# Side-chain swaps in a minibinder against Asp/Glu racemase

The target was an Asp/Glu racemase from Pseudomonadota.

Target sequence: MKKIGIVGGVSWISTVEYYKTICQLSHEHQHERAPEGPPAVPEIIIESLNINKSFNLRGQPGDDASWRQYEAYFRGALKRLEASGVDFAIIASNTPHNRYDSITEGIGVPVLNIFEEVAKECARNSVRNTLILGTAPTMSSPVFPVVLEKHGIFGTVPQADHDQAMIISLIDKLQAGENHAAAELIQGLAMTYLSMNSDERQSVCLSCTELPLAFPEFVDAPTFEMNGVLYLNTTIVHAKAAFDYAVSTNVA

Starting binder: VSLDDPDDDRDLSDGDRRLLRREVTVRGQALAQGELTEEDREFIEDLLERAQRRLARDEERRRRTGR

Predicted starting complex, target first:
Amino acid sequence: MKKIGIVGGVSWISTVEYYKTICQLSHEHQHERAPEGPPAVPEIIIESLNINKSFNLRGQPGDDASWRQYEAYFRGALKRLEASGVDFAIIASNTPHNRYDSITEGIGVPVLNIFEEVAKECARNSVRNTLILGTAPTMSSPVFPVVLEKHGIFGTVPQADHDQAMIISLIDKLQAGENHAAAELIQGLAMTYLSMNSDERQSVCLSCTELPLAFPEFVDAPTFEMNGVLYLNTTIVHAKAAFDYAVSTNVA
Amino acid sequence: VSLDDPDDDRDLSDGDRRLLRREVTVRGQALAQGELTEEDREFIEDLLERAQRRLARDEERRRRTGR
Repeated sequence: MKKIGIVGGVSWISTVEYYKTICQLSHEHQHERAPEGPPAVPEIIIESLNINKSFNLRGQPGDDASWRQYEAYFRGALKRLEASGVDFAIIASNTPHNRYDSITEGIGVPVLNIFEEVAKECARNSVRNTLILGTAPTMSSPVFPVVLEKHGIFGTVPQADHDQAMIISLIDKLQAGENHAAAELIQGLAMTYLSMNSDERQSVCLSCTELPLAFPEFVDAPTFEMNGVLYLNTTIVHAKAAFDYAVSTNVA
Repeated sequence: VSLDDPDDDRDLSDGDRRLLRREVTVRGQALAQGELTEEDREFIEDLLERAQRRLARDEERRRRTGR
């Protein structure tokens, strides 16, 4: 198995989700193939960054120079992981991927891009349209939609300011453990922004760790379908892609 | 099938027109935000222009047929 580097700590909750998912997939993989020995678990190095520092280093929209310290903070973590002998890395958070090209510049190991892995998952499921729900930085950046368009997928965010504010408020409530009517709110937005009578398969990207909590029966699933809409848990999709990449040469 | 194919001369349904207008809006917003590389900007500009031309051809066709 390939050795995995994880840039974590942004947040610690997201980092735990990635670590748990990779380890659980490893146990399932070993059980299915050869239950005769201990589970084959990838070697993992986690560099846990300070979320408060990463927040304070954020630049301003439309001002690339203002992002240089933010980018250097993440790039430094990737450089240290590379020097430690990892075969590849992931960043255990959506938001830094808005600056993926700059963060990964000069890194000599593969860094799996969450937006690319989600776009591939959409393509595998014959998805042509997806609604992106997430934090304010995720919904305001054009980077995820552009990656999706390169895969032939039209990605959009809620267009009305009120709808974006409702999702941002819902994320805070889910983080606090309140999920009353959360699934209904998300499904209502899907009906508003997706083409439910289209021949094209429709989807929603749950693009933060909190939004899947609206669907407690499916929190560990990379994808699930409800009322004709495919939901993607972007964290689990990315973590699964990392596990699959870690084992791919050992299986061949 | 892409609705913004510049060689597609088929009549647009009301649903297809709404989707193309949404594509123009979203791609325009992406360009205005200033966070794209030059290569990605050119890619999105091409898609935006194709969608705009497709909508313009549909409007011209409807005007000629007295819709």

All structures and effects on binding were computed, and none has been tested by experiment.

## p.Asp16Asn

Binder Asp16, in helix 1, had no stable contact with the target. With asparagine there, predicted affinity rose. Asn16 hydrogen-bonded to target Ser198 and Asp199, probably because a neutral amide could approach an acidic loop that repelled a carboxylate. Elsewhere, binder Glu23 gained a salt bridge to target Arg128, though binder Arg27 also came near that positive charge. This variant became the parent sequence, the basis for further swaps and comparisons.

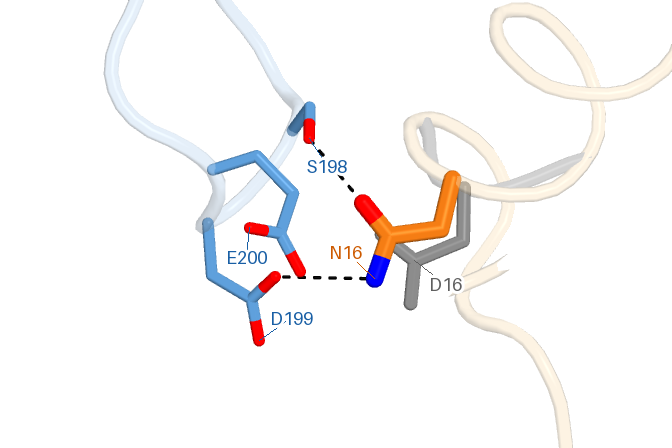
The p.Asp16Asn site by target Ser198, Asp199 and Glu200, with the old binder overlaid on the new pose (old side chain gray, new orange, target residues blue). Dashes in these pictures mark polar contacts in a single prediction; the discussion ignores those that don't recur across predictions.

## p.Leu19Tyr

Leu19, in binder helix 1, lay against target Asn129, Phe154 and Glu200. The tyrosine variant ranked far worse. It could not be placed reliably on the target, perhaps because the long, rigid ring overfilled the space.

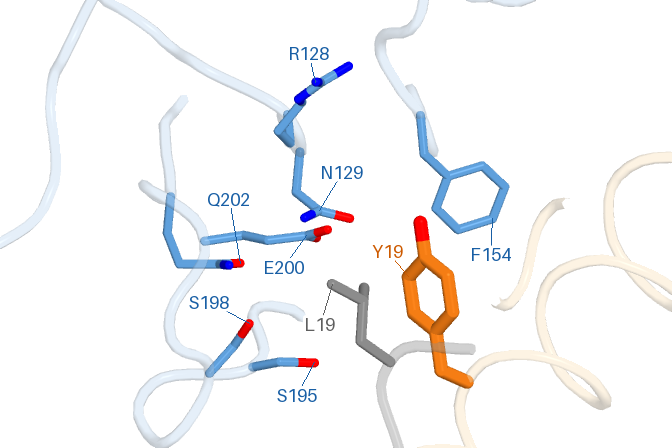
The p.Leu19Tyr swap with target Asn129, Phe154, Glu200 and their neighbors.

## p.Asp40Tyr

In binder helix 2, Asp40 rested on target Val146 and formed a salt bridge with Lys150. Tyrosine was predicted to impair binding severely, and no dependable binding mode emerged. The swap removed a charge pair, but added bulk may have mattered as well.

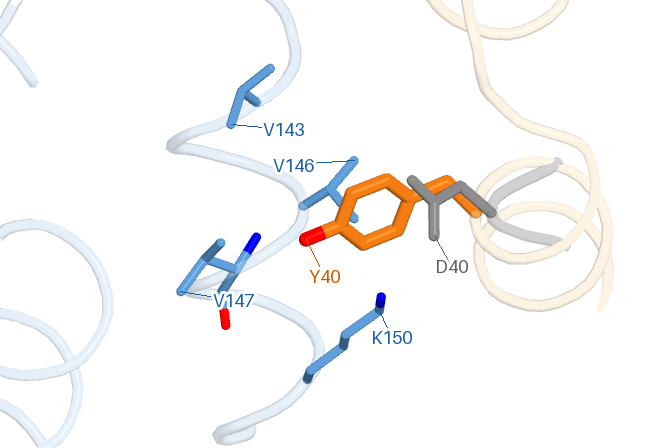
The p.Asp40Tyr variant overlaid on the earlier pose, near target Val146 and Lys150.

## p.Leu19Lys

Here lysine replaced the binder leucine that touched target Asn129, Phe154 and Glu200. Predicted affinity fell. Lys19 paired with target Glu200 but gave up the contact with Phe154. Binder Arg22 and Gln33 found new contacts, while Asn16 lost its hydrogen bonds and Glu23 its salt bridge. Together with the tyrosine result, this suggested a need for a moderately sized hydrophobic side chain.

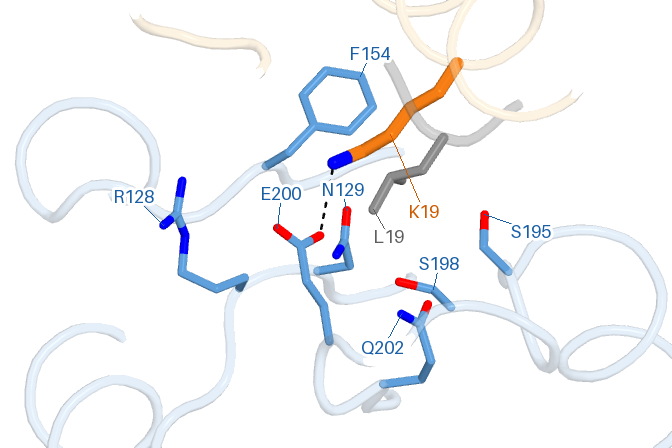
The p.Leu19Lys swap with target Asn129, Phe154, Glu200 and surrounding residues.

## p.Leu3Glu + p.Glu23Val + p.Gln29Ser

Binder Leu3, in the N-terminal loop, touched target Glu200. In helix 1, Glu23 contacted target Arg128 and Phe154, and Gln29 hydrogen-bonded to target Gln159. The combination ranked much worse and left the pose uncertain. Acid placed beside acid, or the shortening of either polar side chain, could have contributed, but these effects could not be separated.

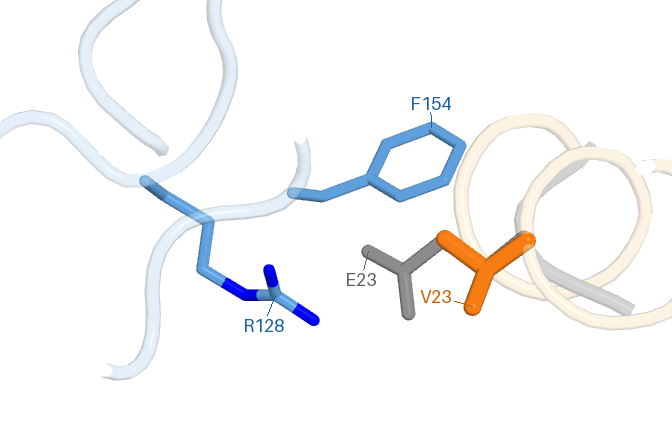
The p.Glu23Val site overlaid on the earlier pose, with target Arg128 and Phe154.

## p.Leu36Val

Leu36, in the loop between the binder's helices, sat against target Pro142. Despite the similar chemistry, valine brought a steep drop in predicted affinity. No trustworthy pose was found; the shorter side chain may have failed to reach the proline or to support the loop.

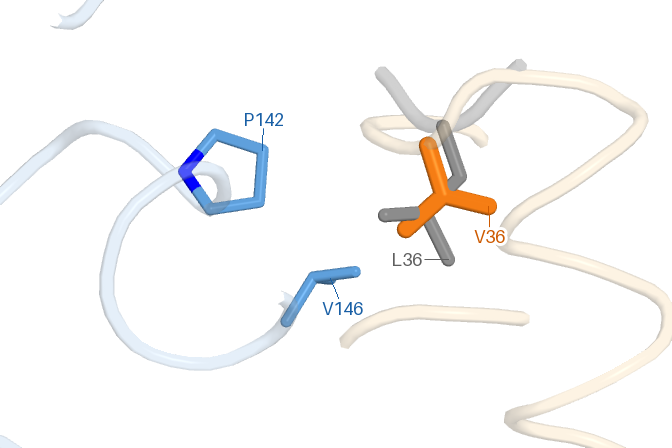
The p.Leu36Val variant overlaid on the earlier pose, with target Pro142 and Val146.

## p.Asn16His

Binder Asn16 hydrogen-bonded to target Ser198 and Asp199. Histidine was expected to hurt considerably, and the variant's placement was unreliable. An imidazole can also form hydrogen bonds, but its size and geometry probably suited this loop less well than the small amide.

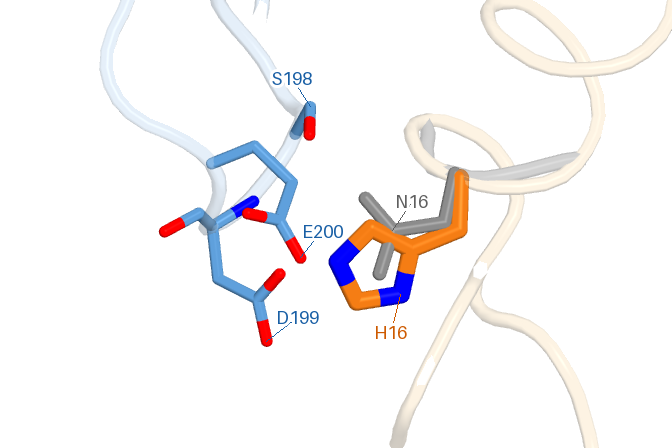
The p.Asn16His variant overlaid on the earlier pose, by target Ser198, Asp199 and Glu200.

## p.Phe43Tyr

Phe43, in binder helix 2, lay across target Glu149 and Lys150. Adding a hydroxyl made the design rank worse. The modeled arrangement was too uncertain to show why, though crowding or burial of a polar group was possible.

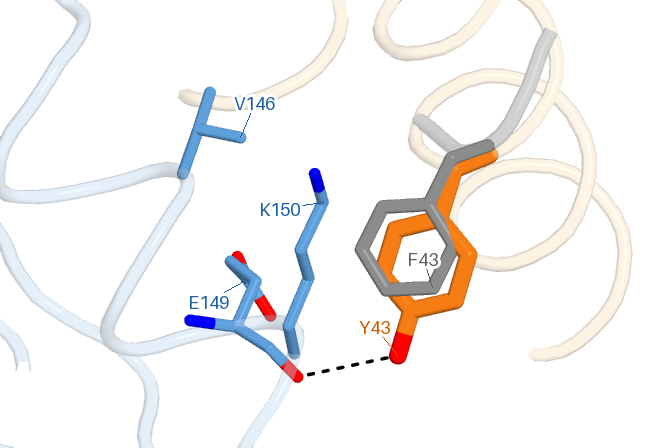
The p.Phe43Tyr swap with target Val146, Glu149 and Lys150.

## p.Val26Pro

Binder Val26 leaned on target Phe154 from within helix 1. With proline, predicted affinity fell sharply and no convincing complex formed. Proline lacks the backbone NH that a helix needs, so it likely distorted the segment facing Phe154.

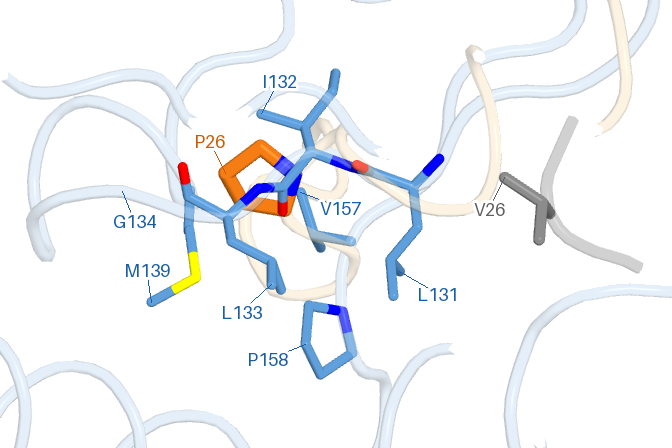
The p.Val26Pro variant overlaid on the earlier pose, with target Leu131 to Gly134, Met139, Val157 and Pro158.

## p.Glu23Arg

Binder Glu23 had a salt bridge to target Arg128 and touched Phe154. Reversing its charge was predicted to improve binding. Arg23 kept the Phe154 contact, hydrogen-bonded to target Asn129 and paired with target Glu200. Binder Arg27 no longer sat near target Arg128, although binder Gln29 lost its hydrogen bond. Arginine's reach apparently gave it better partners, and the swap joined the parent sequence.

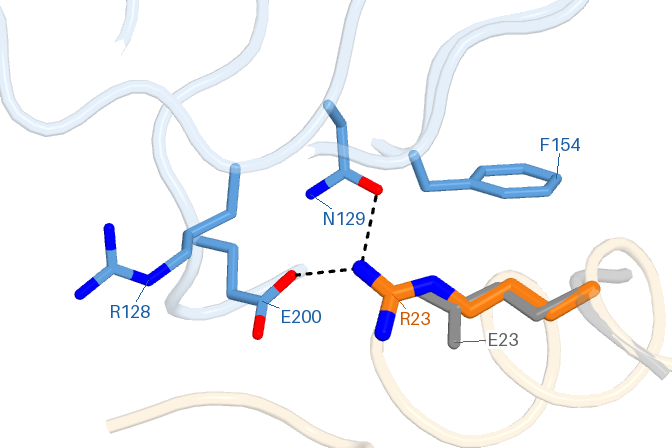
The p.Glu23Arg swap among target Arg128, Asn129, Phe154 and Glu200.

## p.Gly15Gln + p.Arg18Lys + p.Val26Ala

In binder helix 1, the Gly15 backbone hydrogen-bonded to target Ser195, Arg18 grazed Leu194 and Ser195, and Val26 met Phe154. Together the swaps were expected to hurt. Gln15 still bonded to Ser195 and Ala26 still reached Phe154, while Lys18 had no persistent partner. Binder Gln33, Glu35 and Leu36 gained contacts, but binder Ile44 left target Glu149. Thinner cover over Phe154 was one possible cost, though no swap could be singled out.

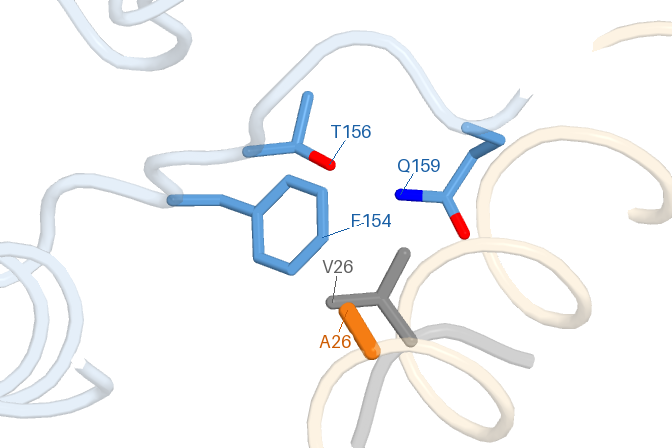
The p.Val26Ala site with target Phe154, Thr156 and Gln159.

## p.Glu35Leu

Glu35, in the binder's connecting loop, only brushed target Pro61, Ser140 and Pro142. Leucine ranked better. It settled against Pro142, whose nonpolar ring presumably suited a hydrocarbon better than a carboxylate. The swap was carried forward.

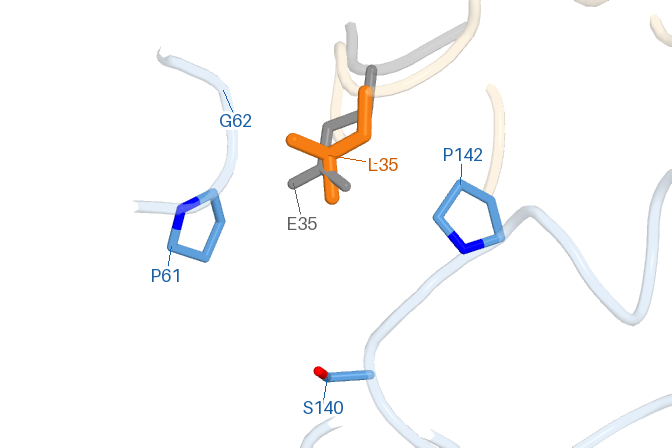
The p.Glu35Leu swap with target Pro61, Gly62, Ser140 and Pro142.

## p.Val1Met

The binder's N-terminal Val1 made glancing contact with target Arg128 and Glu200. Methionine left predicted affinity essentially unchanged. It merely skimmed Glu200, consistent with a peripheral position, and the parent sequence kept valine.

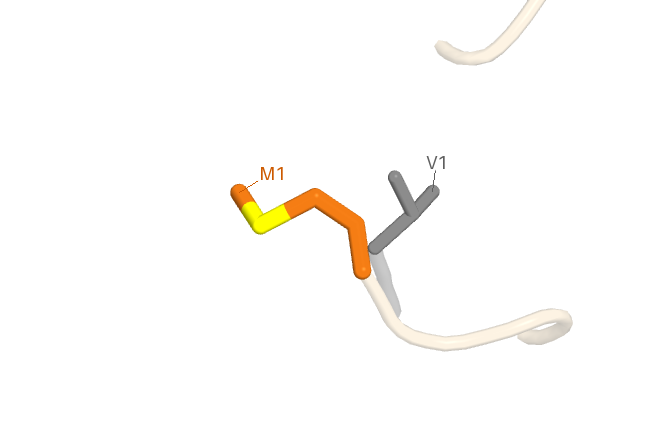
The p.Val1Met swap, with no target residue close enough to be drawn.

## p.Arg22Lys + p.Asp40Gly + p.Phe43Leu

Arg22, in binder helix 1, lay against target Tyr193 and hydrogen-bonded to its backbone. In helix 2, Asp40 contacted target Val146 and Lys150, and Phe43 covered Glu149 and Lys150. Predicted affinity rose for the trio, which entered the parent sequence.

Lys22 kept the backbone bond and touched target Phe154, Leu43 retained the phenylalanine's partners, and Gly40 hardly reached Val146. Binder Glu39 took over the salt bridge to target Lys150, while binder Leu19 lost contact with target Asn129. Smaller side chains may have let helix 2 sit more comfortably, but the gain could only be assigned to the set.

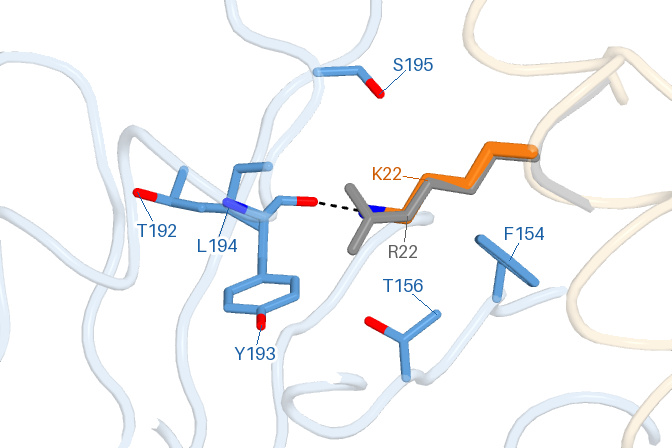
The p.Arg22Lys site with target Phe154, Thr156 and Thr192 to Ser195.

## p.Thr25Glu

Thr25, in binder helix 1, had no lasting partner on the target. The glutamate variant ranked about level with the parent sequence. Glu25 found no partner either, which probably explained the tolerance. Binder Ser2 picked up a contact with target Arg128, but the swap was not retained.

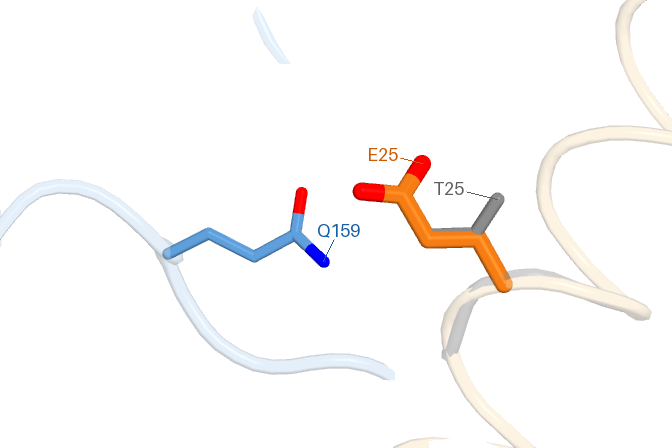
The p.Thr25Glu swap with target Gln159.

## p.Arg27Lys + p.Glu39Lys + p.Gly40Ser

Binder Arg27 formed a salt bridge with target Glu149, binder Glu39 formed one with target Lys150, and Gly40 lightly touched target Val146. The combination was predicted to impair binding, so the parent sequence stood. Lys27 kept its bridge and Ser40 rested on Val146, but Lys39 made no regular contact. Losing the acid opposite Lys150 was a plausible cause, though it was not tested alone.

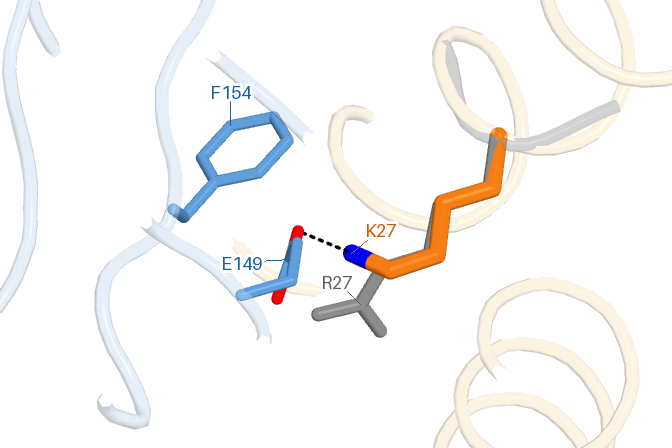
The p.Arg27Lys site with target Glu149 and Phe154.

## The final design

The best design carried p.Asp16Asn + p.Arg22Lys + p.Glu23Arg + p.Glu35Leu + p.Asp40Gly + p.Phe43Leu. It ranked far better than the starting binder, and its interface was modeled with confidence.

Final binder: VSLDDPDDDRDLSDGNRRLLRKRVTVRGQALAQGLLTEEGRELIEDLLERAQRRLARDEERRRRTGR

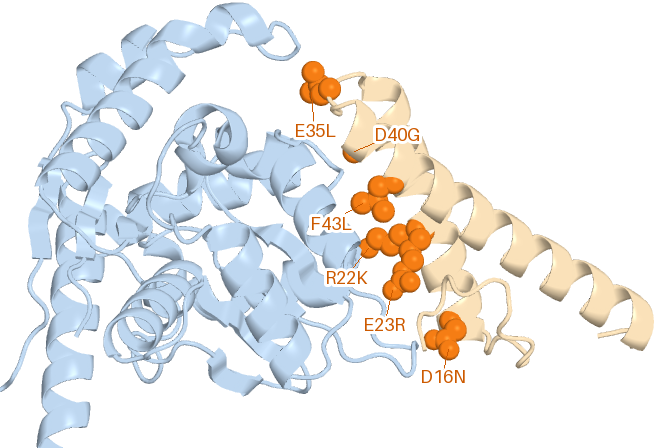
The whole final complex, with the target pale blue, the binder pale orange and the side chains that differ from the start as orange spheres.

## What the predictions favored on this target

The predictions favored an unbroken helix 1 covering target Phe154 with binder Leu19, Val26 and the aliphatic stems of Lys22 and Arg23. Around that patch, they preferred a small neutral amide at binder position 16 for target Ser198 and Asp199, and arginine at 23 for target Asn129 and Glu200. A hydrogen-bond donor at 22 met the target's Tyr193 backbone.

Along the target helix spanning Pro142 to Lys150, the favored binder offered leucines at 35 and 36 to Pro142, with Leu43, Ile44 and Leu47 covering Val146, Glu149 and Lys150 between them. It also set a positive side chain at 27 against target Glu149 and an acid at 39, or earlier at 40, against target Lys150. Binder positions 1 and 25 seemed to matter little.

The models argued against tyrosine at binder positions 19, 40 and 43, lysine at 19, histidine at 16, valine at 36 and proline at 26. Support for Lys22, Gly40 and Leu43 came only as a group, and the case against lysine at 39 likewise rested on a combined variant.